# Side-Chain Recognition at the Helical Surface of a Hemerythrin-Like Protein

The starting design is an 80-residue helical minibinder for which modelling finds no dependable position on its target, a hemerythrin-like domain-containing protein from Flavobacteriaceae. All structures and binding effects described here are computed, not measured.

Target sequence: MSDFRHRPKDNYSHEATWEQLYVLTGHWQSDILFYQEDLKFLHHLIDKYFLYLTKKENIDVILEIEVNLLDVEKQCNTLLDRINKHLQHLSELVDDPFTYVSDKFRDEHEQLEDDLAQFLKDFRQNRKEVFAITEHMIGGEELIKQLNVLHNKNN

Starting binder sequence: SGEIRREVERLLREAREAIEAGAPPDEIIAAARRAFDRIVNSDELSDEDKSHFARKLLRYFGQSGSKELQRRFQKIFDDM

Backbone model:
């Protein structure tokens, strides 16, 4: 499993300030919003070429990719909701450190980080599968260009 | 144009509702075949529209979680 944690030692979430956790969670929010746009692009690729794909690929392969894409999309939307609520709670803790029970909230932060790491693993695998079945139909250079345009619009 | 799109949407809803209601597999597959045939045999739908609607139908079967329904749905495409 790829290491998506960029923090020192196992107890970072229990030693970090509320401001440090807020900044980190803000980066997660940015990342998730970017991945939502990537998911829209993956849906577009499959929509555009679906019937052609069914003639070139076994439908079982396409169906597995579709099921995985739906699952990843659900994970993404759920994570965004959790991140937004977590950011709101962090902003309250920055203003008043006694708003929530510290250990429980820090455990929640760690769980959110773990779920984000699982989502990223699933997303990267699903994206790879979508590109593998569509790359033949559209040049890889054009796919990269379309992803870069979506990324710049989100910034 | 608009009439064919409305007819396809109706057939897609019928297939989705049969899946959600847990109808017998034969009834579900019959509804899916009606939608699929109308989509792929249309002279009025663009290739992109046909792909969009056919994919929408596949997604209903993916969401069902039933391997039997998914295998039988695959046969609709194999017969194409």
């Amino acid at each position: 499993m790829s290491d998506f944690r960029h923090r020192p030692k196992d107890n970072y979430s229990h030693e970090a300030t509320w401001e440090q956790l807020y900044v980190l969670t803000g980066h997660w929010q940015s990342d998730i919003l970017f991945y939502q746009e990537d998911l829209k692009f993956l849906h577009h690729l499959i929509d555009k070429y679906f019937l052609y794909l069914t003639k070139k690929e076994n439908i079982d392969v396409i169906l597995e990719i579709e099921v995985n894409l739906l699952d990843v999309e659900k994970q993404c939307n759920t994570l965004l909701d959790r991140i937004n609520k977590h950011l709101q709670h962090l902003s309250e803790l920055v203003d008043d450190p006694f708003t929530y029970v510290s250990d429980k909230f820090r455990d929640e932060h760690e769980q959110l980080e773990d779920d984000l790491a699982q989502f990223l693993k699933d997303f990267r695998q699903n994206r790879k599968e979508v590109f593998a079945i569509t790359e033949h139909m559209i040049g890889g250079e054009e796919l990269i260009k379309q992803l870069n345009v979506l990324h710049n619009k989100n910034n | 144009s608009g009439e064919i799109r409305r007819e396809v949407e109706r057939l897609l809803r019928e297939a989705r509702e049969a899946i959600e209601a847990g109808a017998p597999p034969d009834e579900i597959i019959a509804a899916a075949r009606r939608a699929f045939d109308r989509i792929v045999n249309s002279d009025e739908l663009s290739d992109e529209d046909k792909s969009h609607f056919a994919r929408k139908l596949l997604r209903y079967f993916g969401q069902s979680g039933s391997k039997e329904l998914q295998r039988r749905f695959q046969k609709i495409f194999d017969d194409m």

Each candidate is made by mutating the incumbent, the best binder so far, and is judged against it.

## 1. Arg55Tyr

Binder Arg55 lies in helix 3 and, without a settled pose, has no assignable partners. With Arg55Tyr, the binder is predicted to bind far more readily, and this candidate becomes the incumbent.

The tyrosine hydrogen-bonds to target His43 and Glu66 and rests against Ile46, Asp47, Phe50 and Glu66. Its ring probably suits the nonpolar part of this patch while its hydroxyl satisfies the polar edge.

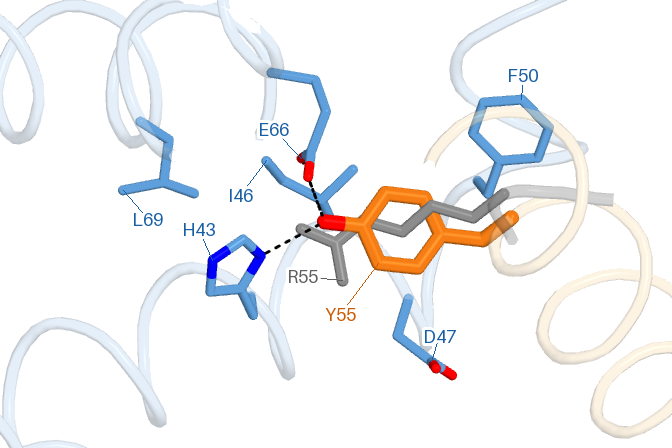
Arg55Tyr, with the old side chain in gray, the new one in orange, and target His43, Ile46, Asp47, Phe50, Glu66 and Leu69 in blue. Throughout, dashed lines are the polar contacts of just the one model drawn; the text goes by what most predictions agree on, which may be fewer bonds.

## 2. Tyr55His + Gln70Ala

Binder Tyr55 links target His43 and Glu66, while Gln70, in binder helix 4, leans on target Leu63. Predicted affinity for the pair of mutations declines steeply from the incumbent's.

The histidine hydrogen-bonds to target Asp47 and Glu66 but not His43. The alanine only grazes target Asp60 and Leu63, and binder Gln63 leaves target Leu70. Both replacements are shorter, and either loss of reach could be responsible.

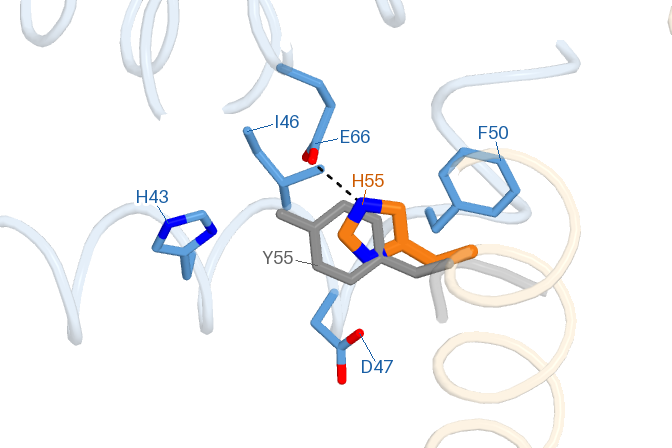
Tyr55His among target His43, Ile46, Asp47, Phe50 and Glu66.

## 3. Asp47Leu + Gln70Met

The binder's own Asp47, in helix 3, hydrogen-bonds to target Tyr52, and its Gln70 touches target Leu63. If both mutations are introduced, the predicted verdict is severe impairment.

The leucine trades that hydrogen bond for contact with target Leu51, and the methionine stays on target Leu63. Binder Arg59 and Gln74 gain hydrogen bonds to target His43 and Asp60, respectively, while binder Gln63 loses target Leu70. These mixed changes do not explain so large a decline.

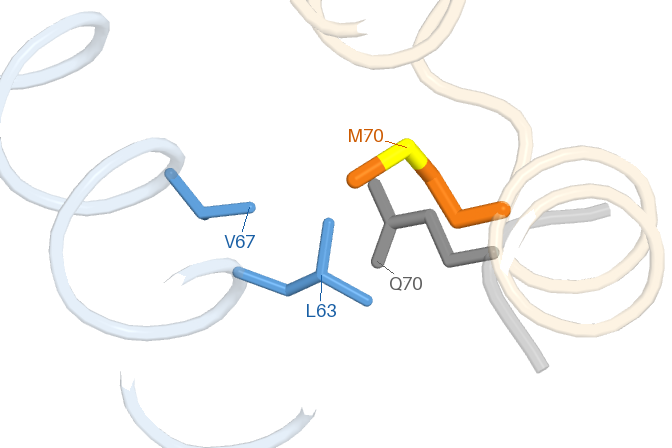
Gln70Met beside target Leu63 and Val67.

## 4. Ala54Val + Gln63Ser

In binder helix 3, Ala54 touches target Phe50 and Gln63 touches target Leu70. Compared with the incumbent, the binder carrying both mutations shows a loss of computed affinity.

The valine keeps target Phe50, but the serine scarcely reaches Leu70. Binder Asp47 meets target Leu51, and binder Ser51 loses a hydrogen bond to the backbone of target Lys48. Either weakened contact may contribute.

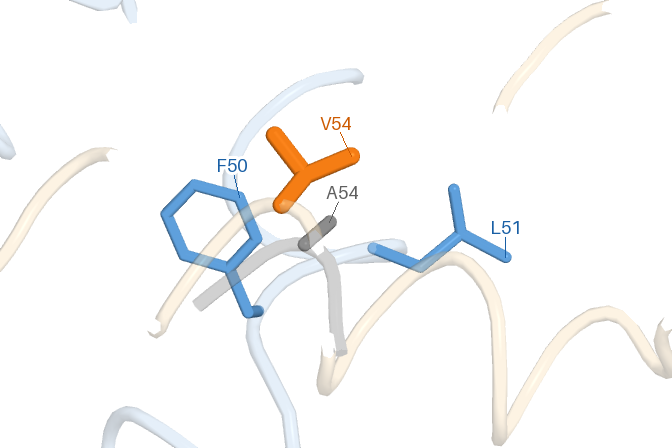
Ala54Val beside target Phe50 and Leu51.

## 5. Gly62Ala

Gly62, in binder helix 3, only brushes target Leu63, Val67 and Leu70. With Gly62Ala, the binder is expected to bind more readily, and the mutation joins Arg55Tyr in the incumbent.

The added methyl group settles against target Glu66 and Val67. It plausibly fills a small gap, and alanine also favors a helix more than glycine does.

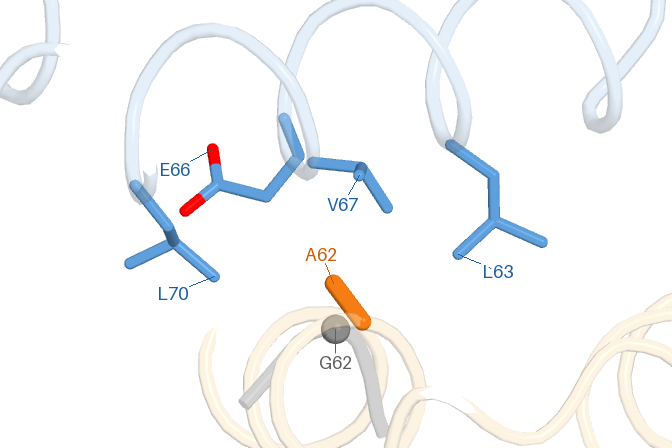
Gly62Ala among target Leu63, Glu66, Val67 and Leu70.

## 6. Gln63Val

Binder Gln63 lies against target Leu70. Predicted affinity with Gln63Val shows no real departure from the incumbent's, and the mutation is not kept.

The valine preserves that contact, and binder Lys50 picks up target Leu51. Reaching the target's Leu70 seems to matter more here than having an amide.

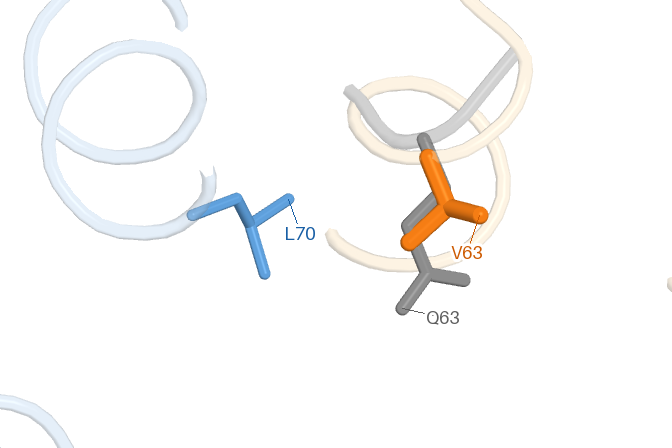
Gln63Val next to target Leu70.

## 7. Tyr55Ser + Leu58Phe

Binder Tyr55 spans the patch between target His43 and Glu66. One turn along, binder Leu58 nestles among target Phe50, Ile59, Leu63 and Glu66. If both are replaced, binding is predicted to suffer.

The serine hydrogen-bonds to target Asp47 but gives up His43, Ile46 and Glu66, while the phenylalanine adds target Ile62. Nearby contacts rearrange, with binder Arg59 gaining a salt bridge to target Asp47. The missing tyrosine ring is the likelier cost, though the pairing prevents a firm assignment.

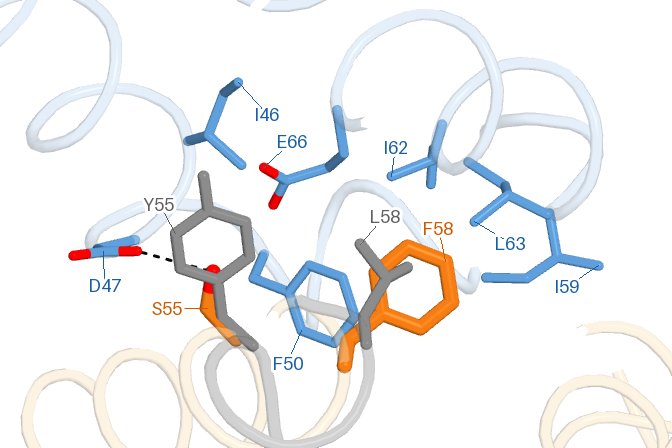
Tyr55Ser + Leu58Phe with target Ile46, Asp47, Phe50, Ile59, Ile62, Leu63 and Glu66.

## 8. His52Arg + Tyr55Arg

His52, in binder helix 3, hydrogen-bonds to target Asp47, as binder Tyr55 does to target His43 and Glu66. Relative to the incumbent, the double mutant shows a large loss of modelled affinity.

Binder Arg52 touches target Asp47 without the hydrogen bond. Binder Arg55 keeps the bond to target His43 and forms salt bridges with Asp47 and Glu66. Charge pairing evidently does not rescue this candidate, perhaps because flexible, well-hydrated arginines are costly to immobilize.

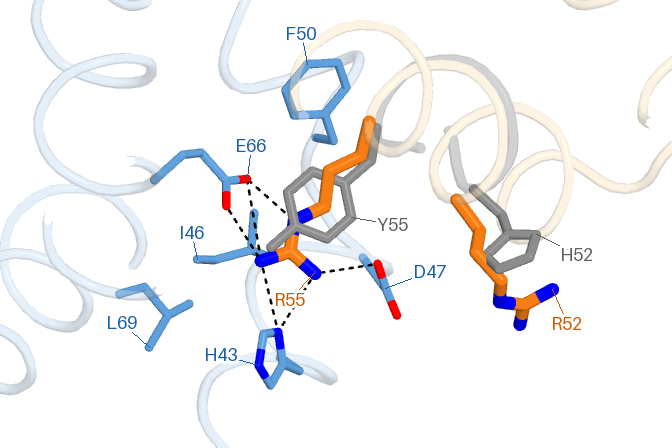
His52Arg + Tyr55Arg with target His43, Ile46, Asp47, Phe50 and Glu66.

## 9. Leu58Arg

Binder Leu58 contacts target Phe50, Ile59, Leu63 and Glu66. With Leu58Arg, the binder is predicted to bind far less readily.

No reliable pose remains. The likely cause is a charge forced into a largely hydrophobic hollow, a penalty that the nearby glutamate apparently cannot repay.

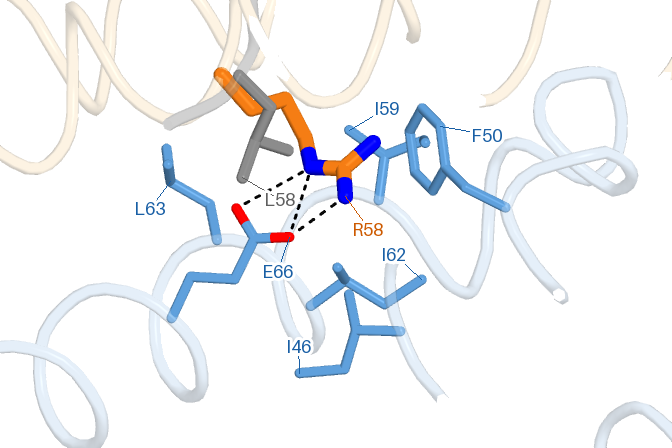
Leu58Arg with target Ile46, Phe50, Ile59, Ile62, Leu63 and Glu66.

## 10. His52Glu

Binder His52 rests on target Asp47 and hydrogen-bonds to it. Computed affinity with His52Glu declines from the incumbent's.

The glutamate makes only glancing contact with that aspartate. Loss of the hydrogen bond probably hurts, and repulsion between the two carboxylates may add to the cost.

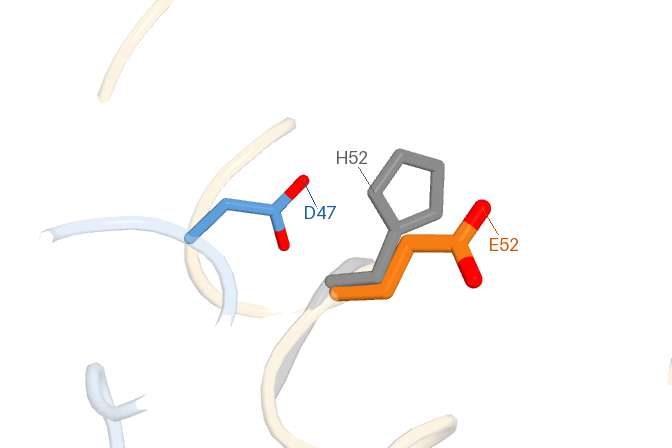
His52Glu next to target Asp47.

## 11. Ala54Phe

Binder Ala54 sits against target Phe50. If Ala54Phe is introduced, the prediction is essentially unchanged binding, so the incumbent stands.

The ring touches target Phe50 and Leu51, and binder Asp47 also reaches that leucine. There appears to be room for bulk here, but little reward for it alone.

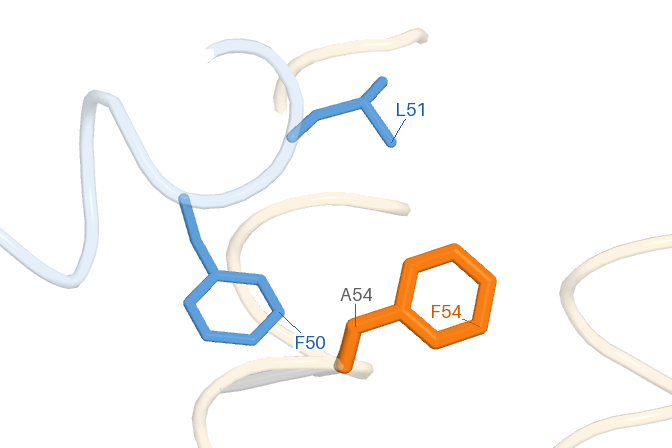
Ala54Phe beside target Phe50 and Leu51.

## 12. Ser51Met

Ser51, in binder helix 3, hydrogen-bonds to the target backbone at Asp47, Lys48, Phe50 and Leu51. Against the incumbent, the binder carrying Ser51Met shows a large loss of predicted affinity.

The methionine lies on target Phe50 and Leu51 without those bonds. Binder Ala54 parts from target Phe50, and binder Gln74 from target Ile59. A long nonpolar chain probably leaves backbone groups unsatisfied and props the surfaces apart.

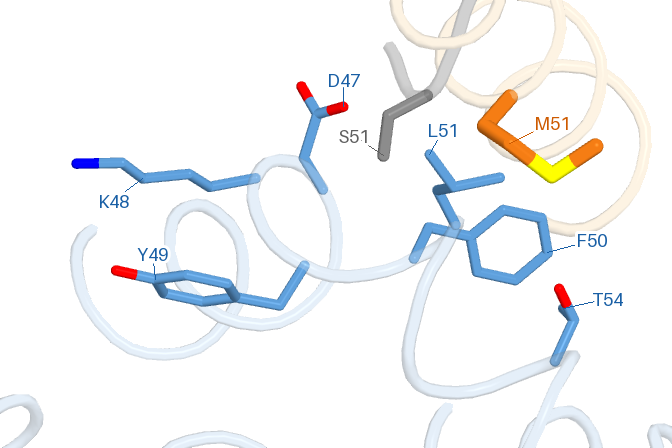
Ser51Met with target Asp47, Lys48, Tyr49, Phe50, Leu51 and Thr54.

## 13. Tyr55Lys + Arg59Leu

Binder Tyr55 bonds to target His43 and Glu66, and its helix 3 neighbor Arg59 forms salt bridges with target Glu66 and Glu73. With both mutations, the binder is expected to bind far less readily.

The model no longer places the binder with confidence. Removing both the aromatic anchor and the salt bridges is a plausible cause, although their shares cannot be separated.

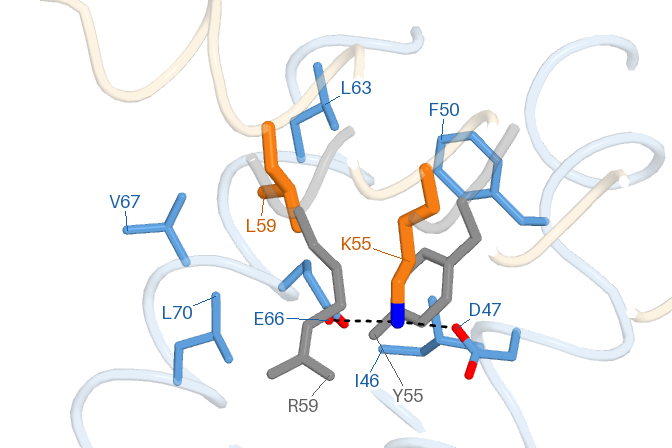
Tyr55Lys + Arg59Leu with target Ile46, Asp47, Phe50, Leu63, Glu66, Val67 and Leu70.

## 14. Lys50Ile

Lys50, in binder helix 3, just skims target Leu51. Modelled affinity with Lys50Ile stays about level with the incumbent's, and the lysine is retained.

Both the isoleucine and binder Asp47 now rest on target Leu51. This contact may be too peripheral to matter much.

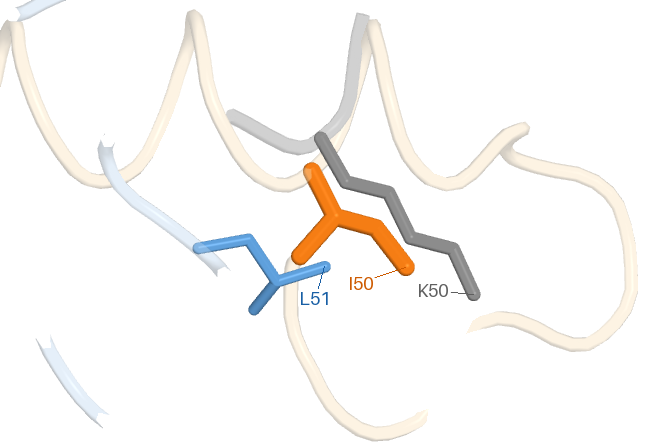
Lys50Ile next to target Leu51.

## 15. His52Arg

Binder His52 has target Asp47 as its hydrogen-bond partner. If His52Arg is introduced alone, the computed verdict is impairment.

The arginine touches the aspartate but forms neither a hydrogen bond nor a salt bridge. Since glutamate also loses ground here, histidine's geometry seems more important than charge.

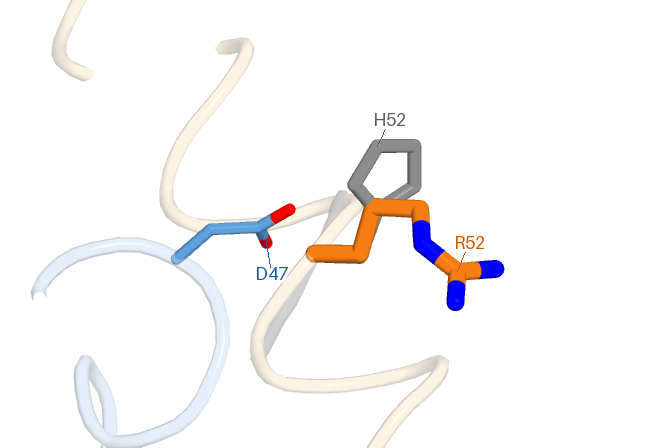
His52Arg next to target Asp47.

## 16. Met80Leu

Met80, in the binder's terminal loop, has no lasting contact with the target. Compared with the incumbent, the Met80Leu binder shows no appreciable change in predicted affinity and is set aside.

The leucine grazes target Thr54, while binder Tyr55 and Arg59 add contacts with target His43. The chain end probably contributes little.

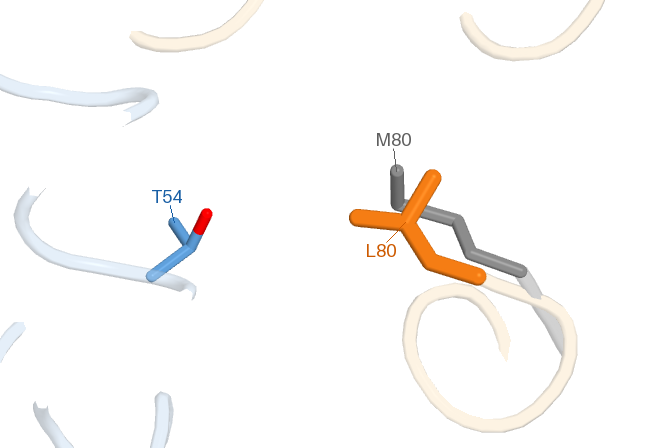
Met80Leu near target Thr54.

## 17. Ser51Asn + Ala54Leu

Binder Ser51 bonds to the target backbone, and binder Ala54 touches target Phe50. With both mutations, the binder is predicted to bind much as before, and the incumbent remains.

The asparagine keeps backbone hydrogen bonds to target Lys48 and Leu51. Both new side chains contact target Phe50 and Leu51, and binder Leu58 gains target Ile62. Unlike methionine, a compact polar residue seems able to do much of serine's work, although the leucine could mask a cost.

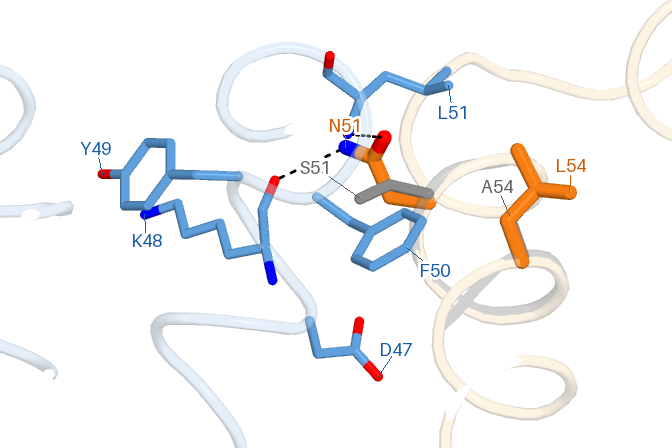
Ser51Asn + Ala54Leu with target Asp47, Lys48, Tyr49, Phe50 and Leu51.

## 18. Ala54Leu + Gln74Ala

Binder Ala54 meets target Phe50, while Gln74, in binder helix 4, lies against target Ile59 and Asp60. Predicted affinity for this pair improves on the incumbent's, and both mutations are kept.

The leucine stays on target Phe50, the alanine retains target Ile59 but releases Asp60, and binder Asp47 gains target Leu51. Fuller cover of the phenylalanine or removal of a polar group beside the isoleucine might help, but neither mutation is tested alone.

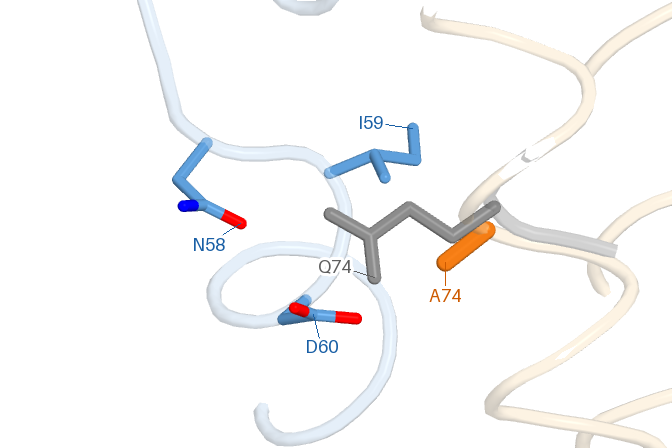
Gln74Ala with target Asn58, Ile59 and Asp60.

## The resulting design

The best design overall is candidate 18, which carries Ala54Leu + Arg55Tyr + Gly62Ala + Gln74Ala. It is predicted to bind far better than the start, through a confidently modelled interface on binder helices 3 and 4.

Final binder sequence: SGEIRREVERLLREAREAIEAGAPPDEIIAAARRAFDRIVNSDELSDEDKSHFLYKLLRYFAQSGSKELQRRFAKIFDDM

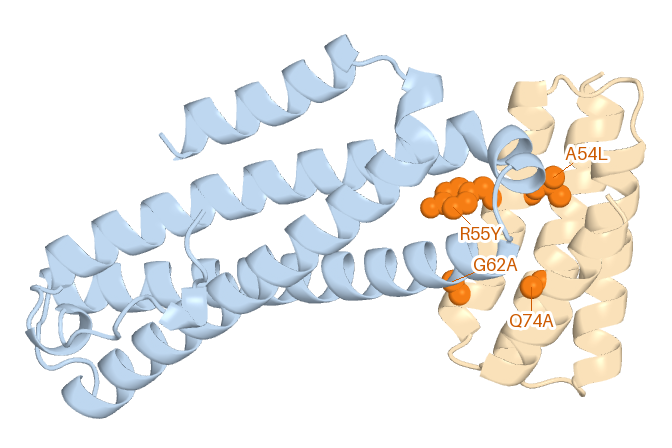
The whole final complex, with the target in pale blue, the binder in pale orange and side chains that differ from the start as orange spheres.

## What this target wants from a binder

The predictions favor a helix anchored by tyrosine at binder position 55, covering target Ile46 and Phe50 while bonding to His43 and Glu66, and by a hydrophobic residue such as leucine at 58. They prefer a small polar side chain at binder position 51 for the target backbone, histidine at 52 for target Asp47, and alanine over glycine at 62. Binder Arg59 pairs with target Glu66 and Glu73, though its separate value is untested.

Around this core, the favored binder has leucine at 54 together with alanine at 74, and a side chain at 63 that reaches target Leu70. Its Gln70 rests on target Leu63, and its Phe77, never varied, covers target Phe50, Thr54 and Ile59.

The predictions disfavor arginine at binder positions 55 and 58, methionine at 51, and arginine or glutamate at 52. Every paired change that removes binder Tyr55 also fares worse, while hydrophobic replacements at 50 or 80 bring no expected gain.